Scientist: The target is a toxin from Gammaproteobacteria, possibly a single domain of it: MNRRYQLRQHAKDDLEQIWLYSAKQWGKAQANRYLSQLFHCLNQLADDPGLGTNREDLRPGYYSFSILQHRVFYLPNDTGIDVIAIIHQRMDVKSTNI

The starting antibody Fv, with its heavy (H:) and light (L:) chains each numbered sequentially, is: VH: EVQLVQSGAEVKKPGASVKVSCKASGYTFTDYIMHWVRQAPGQGLEWIGGIALQYGVTFYRRKFQGRVTMTADTSTSTVYMELSSLRSEDTAVYYCARGDFRSRERIYWGQGTLVTVSS VL: DVQVTQSPSSLSASVGDRVTITCRSSESDPILSLLLEISWYLHKPGKAPQLLIYEDSNRASGVPDRFSGSGSGTDFTLTISSLQPEDFATYYCQQNALHEWTFGQGTKVEIK

Predicted structure:
Amino acid sequence: MNRRYQLRQHAKDDLEQIWLYSAKQWGKAQANRYLSQLFHCLNQLADDPGLGTNREDLRPGYYSFSILQHRVFYLPNDTGIDVIAIIHQRMDVKSTNI
Amino acid sequence: EVQLVQSGAEVKKPGASVKVSCKASGYTFTDYIMHWVRQAPGQGLEWIGGIALQYGVTFYRRKFQGRVTMTADTSTSTVYMELSSLRSEDTAVYYCARGDFRSRERIYWGQGTLVTVSS
Amino acid sequence: DVQVTQSPSSLSASVGDRVTITCRSSESDPILSLLLEISWYLHKPGKAPQLLIYEDSNRASGVPDRFSGSGSGTDFTLTISSLQPEDFATYYCQQNALHEWTFGQGTKVEIK
Repeated sequence: MNRRYQLRQHAKDDLEQIWLYSAKQWGKAQANRYLSQLFHCLNQLADDPGLGTNREDLRPGYYSFSILQHRVFYLPNDTGIDVIAIIHQRMDVKSTNI
Repeated sequence: EVQLVQSGAEVKKPGASVKVSCKASGYTFTDYIMHWVRQAPGQGLEWIGGIALQYGVTFYRRKFQGRVTMTADTSTSTVYMELSSLRSEDTAVYYCARGDFRSRERIYWGQGTLVTVSS
Repeated sequence: DVQVTQSPSSLSASVGDRVTITCRSSESDPILSLLLEISWYLHKPGKAPQLLIYEDSNRASGVPDRFSGSGSGTDFTLTISSLQPEDFATYYCQQNALHEWTFGQGTKVEIK
């Protein structure tokens, strides 16, 4: 798979917590399917990083975009995107959280 | 300071069960994952499974599925690993290890518990 | 069923030698390969394993700079740049993927 995004460690940790929550609610098989869908959408976002909303209010150069039930925070780069954090879309987000 | 104190050595017959305890202190017990690892004589380290307390999710290596149960008692800050249908190859030192969801560096090990399975 | 294979299984070296241990994961799932992390442990008889390297290449606190980790994908390396007498131990690589662990079979390092 030719991946056009990179995951910072915080984003990897977020994905693992998303998996744990999903596994608790719906079982491990569904958690695996949800992560697969997220990664597919991340590649699509990397193809068109301008789809996101500018988040200079949080940090210079940051963008966000909603994928499934989560909000992805990222920086565009030469090859696609650098994924900073992935937070549930109903969670309160402050600059100190990312 | 984080401390993990395990129960004492056990001697069991084949077909029996063993329940090893790991009492935790020095941190918020439910915020972490507890792993179990064993080492049989002359063998390498082998992961058995883990329990993510806050999420109520257990992880068991396939070879132990059906023979292992991991539980916790939050009132005593203790994690238990129970292994049933014991065989001689289950003779090993069993370790608990606390992992962190956010910081992979923050890992702490118990002192180990020798379980001997013999006729 | 993921296998983690270390090479070599044992080696002998002199103080001051450069030692290289390799670790290969059989993980083939593109998603789990993205989330896969390697840690390296030092283990001496009668003691709990000691973390040397986490998240592929980060040196744990208090670990000397002669230890370094590198690699990507499914192939990883622990390097000891100048072997010391206290480095006499068995070394394990450990894969972490979605909080499931897999240990390599170990590499015993003996001083000549």

Colleague: All structures and outcomes here are computed predictions, with no experimental check.

Scientist: What does the first step, H:I107V in CDR-H3, do?

Colleague: The modelled interface is about as good as before. Neither side chain keeps a contact with the target, and a few light-chain contacts lapse at no evident cost. The starting design remains the current lead.

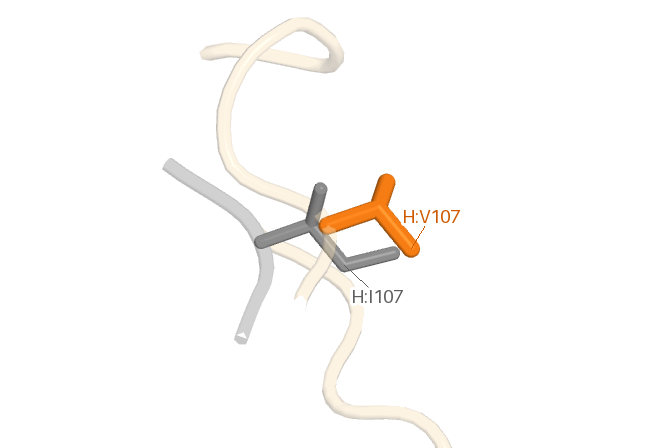
The site of H:I107V, with the old side chain gray and the new one orange; target residues, blue in close-ups, are too distant to appear here. Each close-up shows one of several predicted models, with close polar atoms joined by dashes; the text goes by what most predictions agree on, which may be fewer bonds.

Scientist: And L:L98V, in CDR-L3?

Colleague: The modelled interface deteriorates. Leucine rests against the target's E16, W19 and L35, whereas the valine variant cannot be placed reliably. Valine may be too short to reach that patch, and leucine stays.

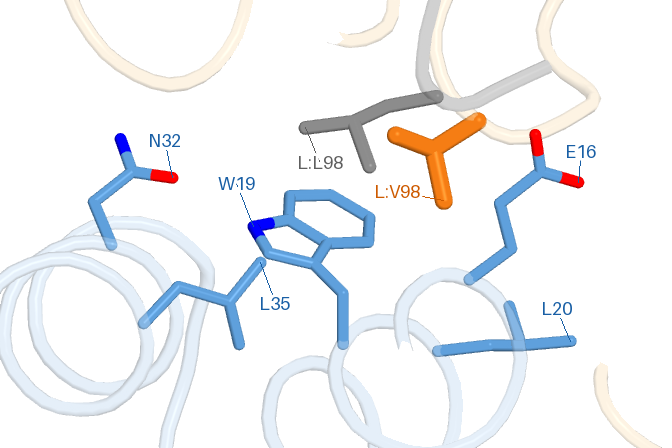
L:L98V with target residues E16, W19, L20, N32 and L35.

Scientist: What about L:E37Q, in CDR-L1?

Colleague: It improves the modelled interface and becomes the current lead. Glutamate hydrogen-bonds to the target's Q9 but sits near its acidic D13 and E16. Neutral glutamine keeps the bond and probably relieves the repulsion. L:P30 also gains packing against target M1 and a backbone hydrogen bond to R3.

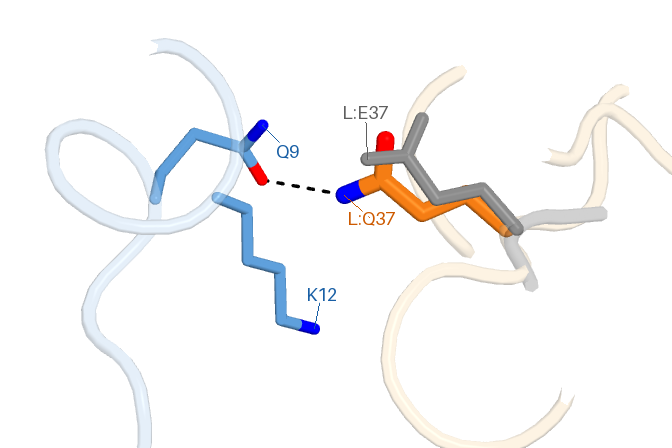
L:E37Q beside target Q9 and K12.

Scientist: How does H:R104N fare in CDR-H3?

Colleague: The modelled interface deteriorates, so arginine stays. It forms salt bridges with target D13 and E16, while the shorter, uncharged asparagine holds no lasting contact. The L:P30 hydrogen bond goes too.

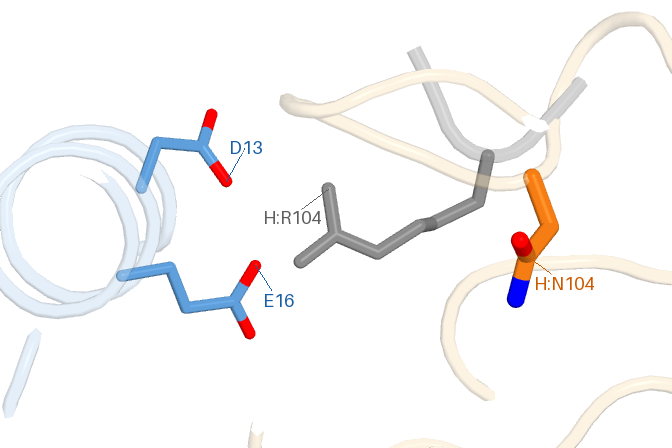
H:R104N with target D13 and E16.

Scientist: What comes of L:I31W, in CDR-L1?

Colleague: An improvement in the modelled interface, and it carries forward. Isoleucine lies against the target's helical L35, S36 and F39. Tryptophan keeps those and reaches N32, so its broad ring plausibly covers the helix better. Elsewhere, L:H99 gains a hydrogen bond to target E16.

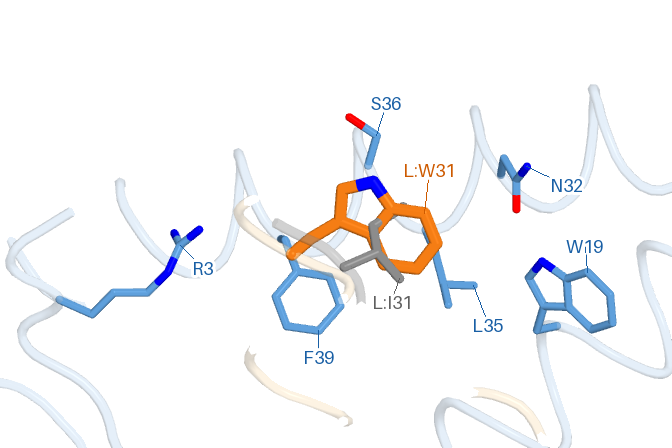
L:I31W among target residues including N32, L35, S36 and F39.

Scientist: And next door, L:L32R?

Colleague: The modelled interface improves again, and arginine joins the current lead. Leucine has no stable partner, whereas arginine hydrogen-bonds to target N32. Trading an idle hydrophobic group for a long hydrogen-bond donor may explain the gain.

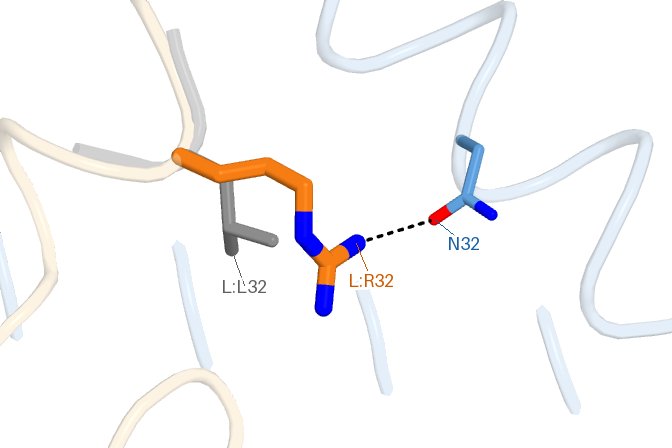
L:L32R beside target N32.

Scientist: What happens with H:S103G, in CDR-H3?

Colleague: Here the modelled interface deteriorates, and serine is retained. Neither residue steadily touches the target, but the flanking salt bridges from H:R102 to target D14 and from H:R104 to E16 disappear. Glycine may make the loop too flexible.

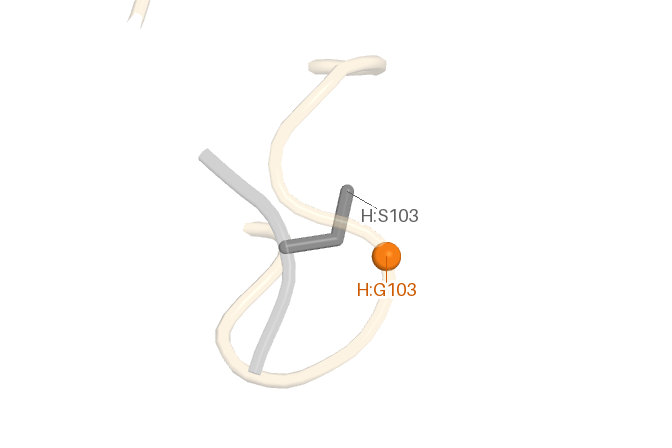
The site of H:S103G, with no target residue near enough to draw.

Scientist: And L:E100P, in CDR-L3?

Colleague: The modelled interface deteriorates sharply, and the mutation is dropped. Glutamate has no persistent target contact, yet proline leaves the binding pose uncertain. Contacts don't explain this; proline's constrained backbone might distort the loop carrying L:L98 and L:H99.

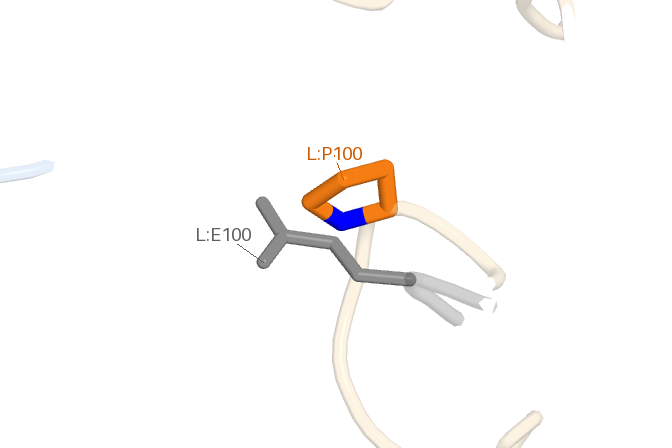
The site of L:E100P, with no target residue near enough to draw.

Scientist: What does L:L35D do in CDR-L1?

Colleague: It causes a large deterioration in the modelled interface. Leucine nestles against target K12, L15 and F39, and with aspartate no dependable pose emerges. Burying a charge in this mostly hydrophobic spot is probably costly, despite the nearby lysine. Leucine stays.

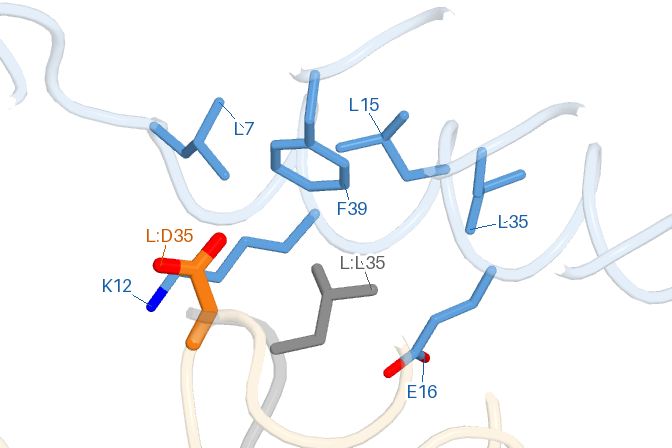
L:L35D laid onto the earlier design's pose, with target residues including K12, L15 and F39.

Scientist: How about H:F101A, in CDR-H3?

Colleague: The modelled interface deteriorates, leaving the current lead as it is. Phenylalanine leans on target L20, while alanine only grazes E16 and Q17. H:R104 also loses its salt bridge to E16, so bulk here may help support the loop.

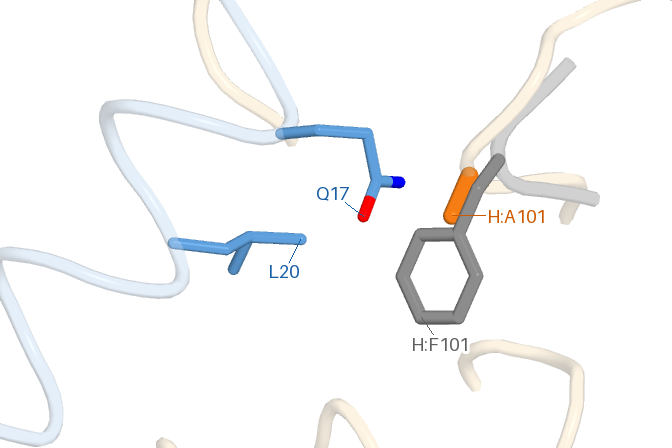
H:F101A with target Q17 and L20.

Scientist: Back in CDR-L1, what about L:L34S?

Colleague: This step improves the modelled interface and is kept. Leucine contacts target R3, Y5 and F39. Serine still sits against Y5 and F39, and adds hydrogen bonds to R3 and Y5. A smaller, polar residue may fit better beside the strand carrying Y5.

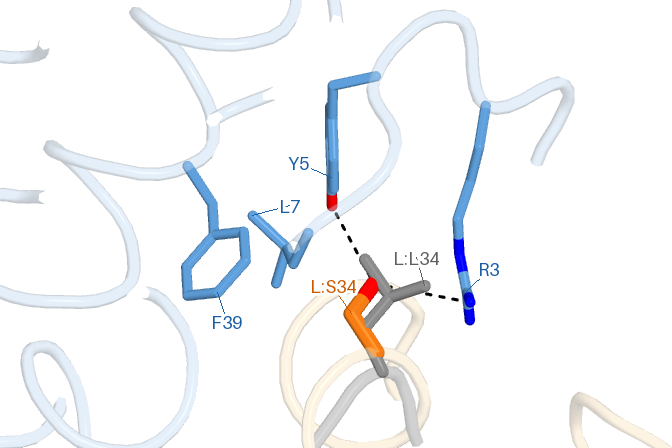
L:L34S with target R3, Y5, L7 and F39.

Scientist: What does H:S103G do on this new background?

Colleague: Once more the modelled interface deteriorates, and serine stays. It has no steady contact, while glycine brushes target D13 and H:V57 gains packing against K24. No salt bridges are lost this time, so the contacts offer no common explanation, and loop flexibility remains a guess.

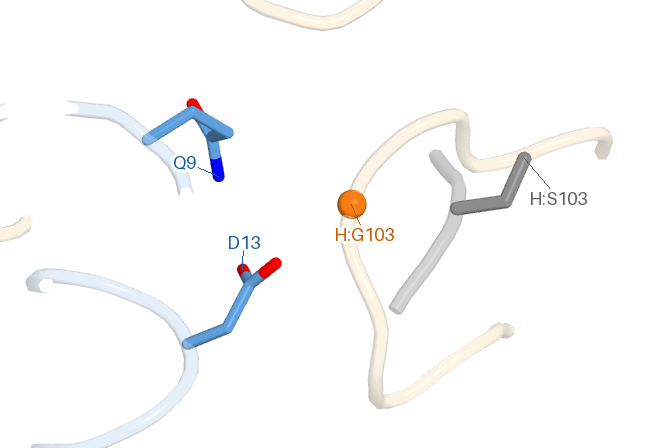
H:S103G with target Q9 and D13.

Scientist: And H:F101L?

Colleague: The modelled interface holds level, so phenylalanine remains. Leucine only skims target L20, where the ring makes fuller contact. Since leucine is tolerated and alanine is not, hydrophobic bulk may matter more than that particular contact.

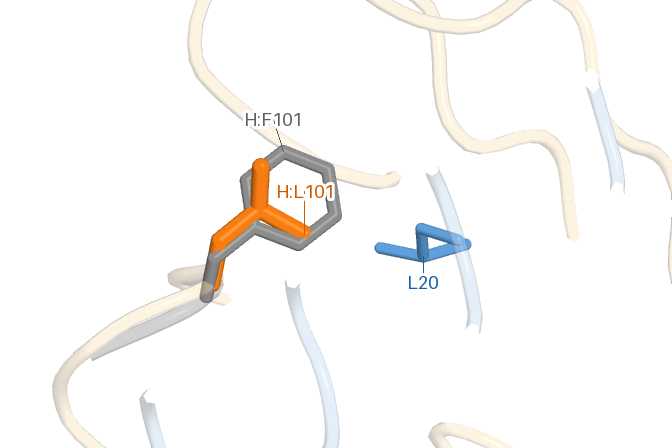
H:F101L beside target L20.

Scientist: What follows from L:S34T?

Colleague: Little change in the modelled interface, and the current lead keeps serine. Threonine sits against target L7 and F39 without serine's hydrogen bonds to R3 and Y5. Those bonds therefore seem dispensable, and small size or polarity may be the shared advantage over leucine.

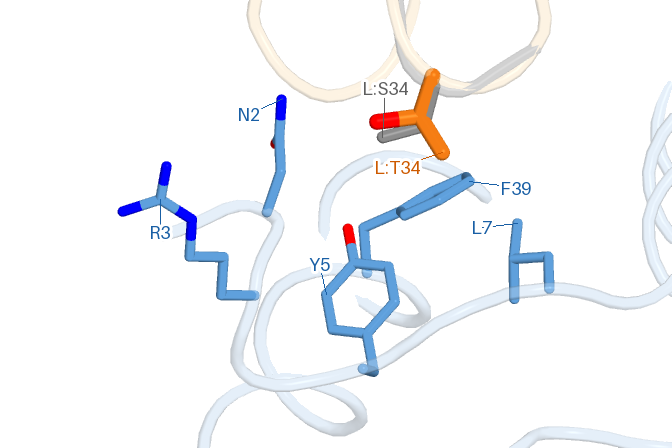
L:S34T with target N2, R3, Y5, L7 and F39.

Scientist: How does H:R104G turn out?

Colleague: The modelled interface deteriorates, and glycine is set aside. The salt bridges to target D13 and E16 vanish, and L:L98 loses contact with E16, although H:V57 gains one with K24. Together with the asparagine result, this suggests the acidic patch favors a long, positive side chain.

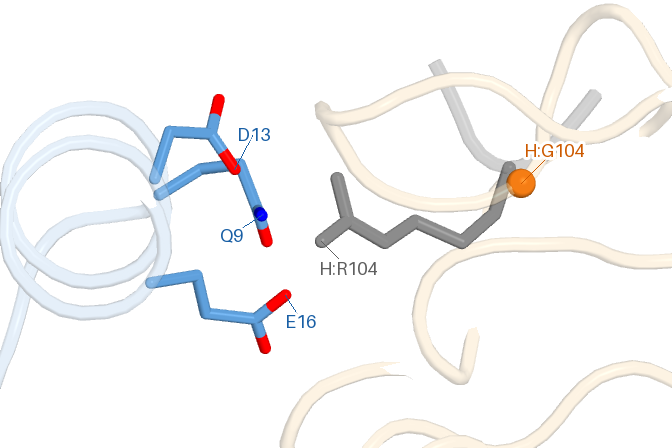
H:R104G with target Q9, D13 and E16.

Scientist: What about L:S33L in CDR-L1 together with L:A97V in CDR-L3?

Colleague: The modelled interface improves, and both carry forward. L:S33 just brushes target R3, while its replacement has no stable contact, nor does either residue at L:97. L:R32 even loses its hydrogen bond to target N32. The contacts don't explain the gain, and neither mutation can be credited alone.

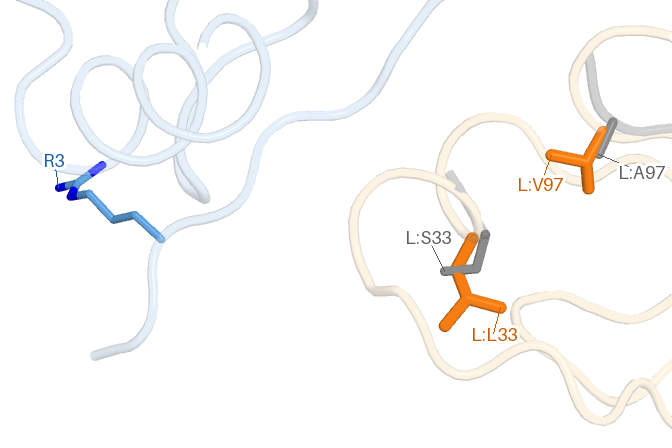
L:S33L and L:A97V, with target R3.

Scientist: Which design comes out best overall?

Colleague: The one combining L:I31W, L:L32R, L:S33L, L:L34S, L:E37Q and L:A97V. Its modelled interface is greatly improved over the start and is predicted with confidence: VH: EVQLVQSGAEVKKPGASVKVSCKASGYTFTDYIMHWVRQAPGQGLEWIGGIALQYGVTFYRRKFQGRVTMTADTSTSTVYMELSSLRSEDTAVYYCARGDFRSRERIYWGQGTLVTVSS VL: DVQVTQSPSSLSASVGDRVTITCRSSESDPWRLSLLQISWYLHKPGKAPQLLIYEDSNRASGVPDRFSGSGSGTDFTLTISSLQPEDFATYYCQQNVLHEWTFGQGTKVEIK

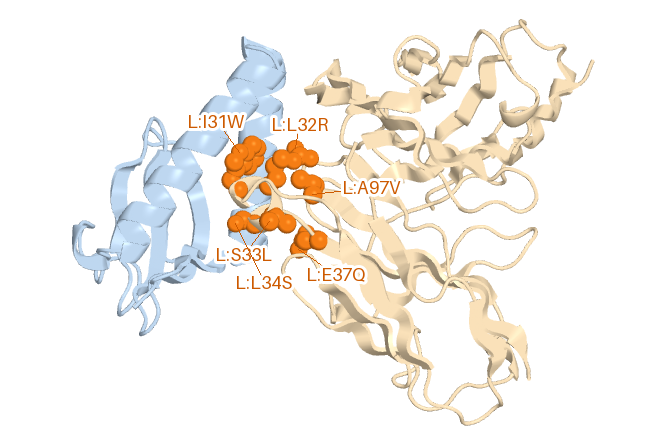
The final complex, with the target pale blue, the binder pale orange and the side chains that differ from the start as orange spheres.

Scientist: So what does this target want from a binder?

Colleague: The predictions favor hydrophobic cover for its helices: a broad aromatic at L:31 over target N32, L35, S36 and F39, leucine at L:35 against K12, L15 and F39, leucine at L:98 against W19, and a bulky nonpolar residue at H:101 near L20. In CDR-H2, never varied here, H:Y55 hydrogen-bonds to target Q17, H:T58 makes a backbone hydrogen bond with K28, and H:F59 rests on W19.

They also favor arginines at H:102 and H:104 facing the target's acidic D13, D14 and E16, neutral glutamine at L:37 beside Q9, and a small polar residue at L:34. Arginine at L:32 and the paired L:S33L and L:A97V help too, though none steadily touches the target in the final model.

They disfavor acidic residues at L:35 and L:37, shortening L:L98 or H:R104, and alanine at H:101. Glycine at H:103 and proline at L:100 also fare poorly, so a loop position without target contacts is not necessarily free to change.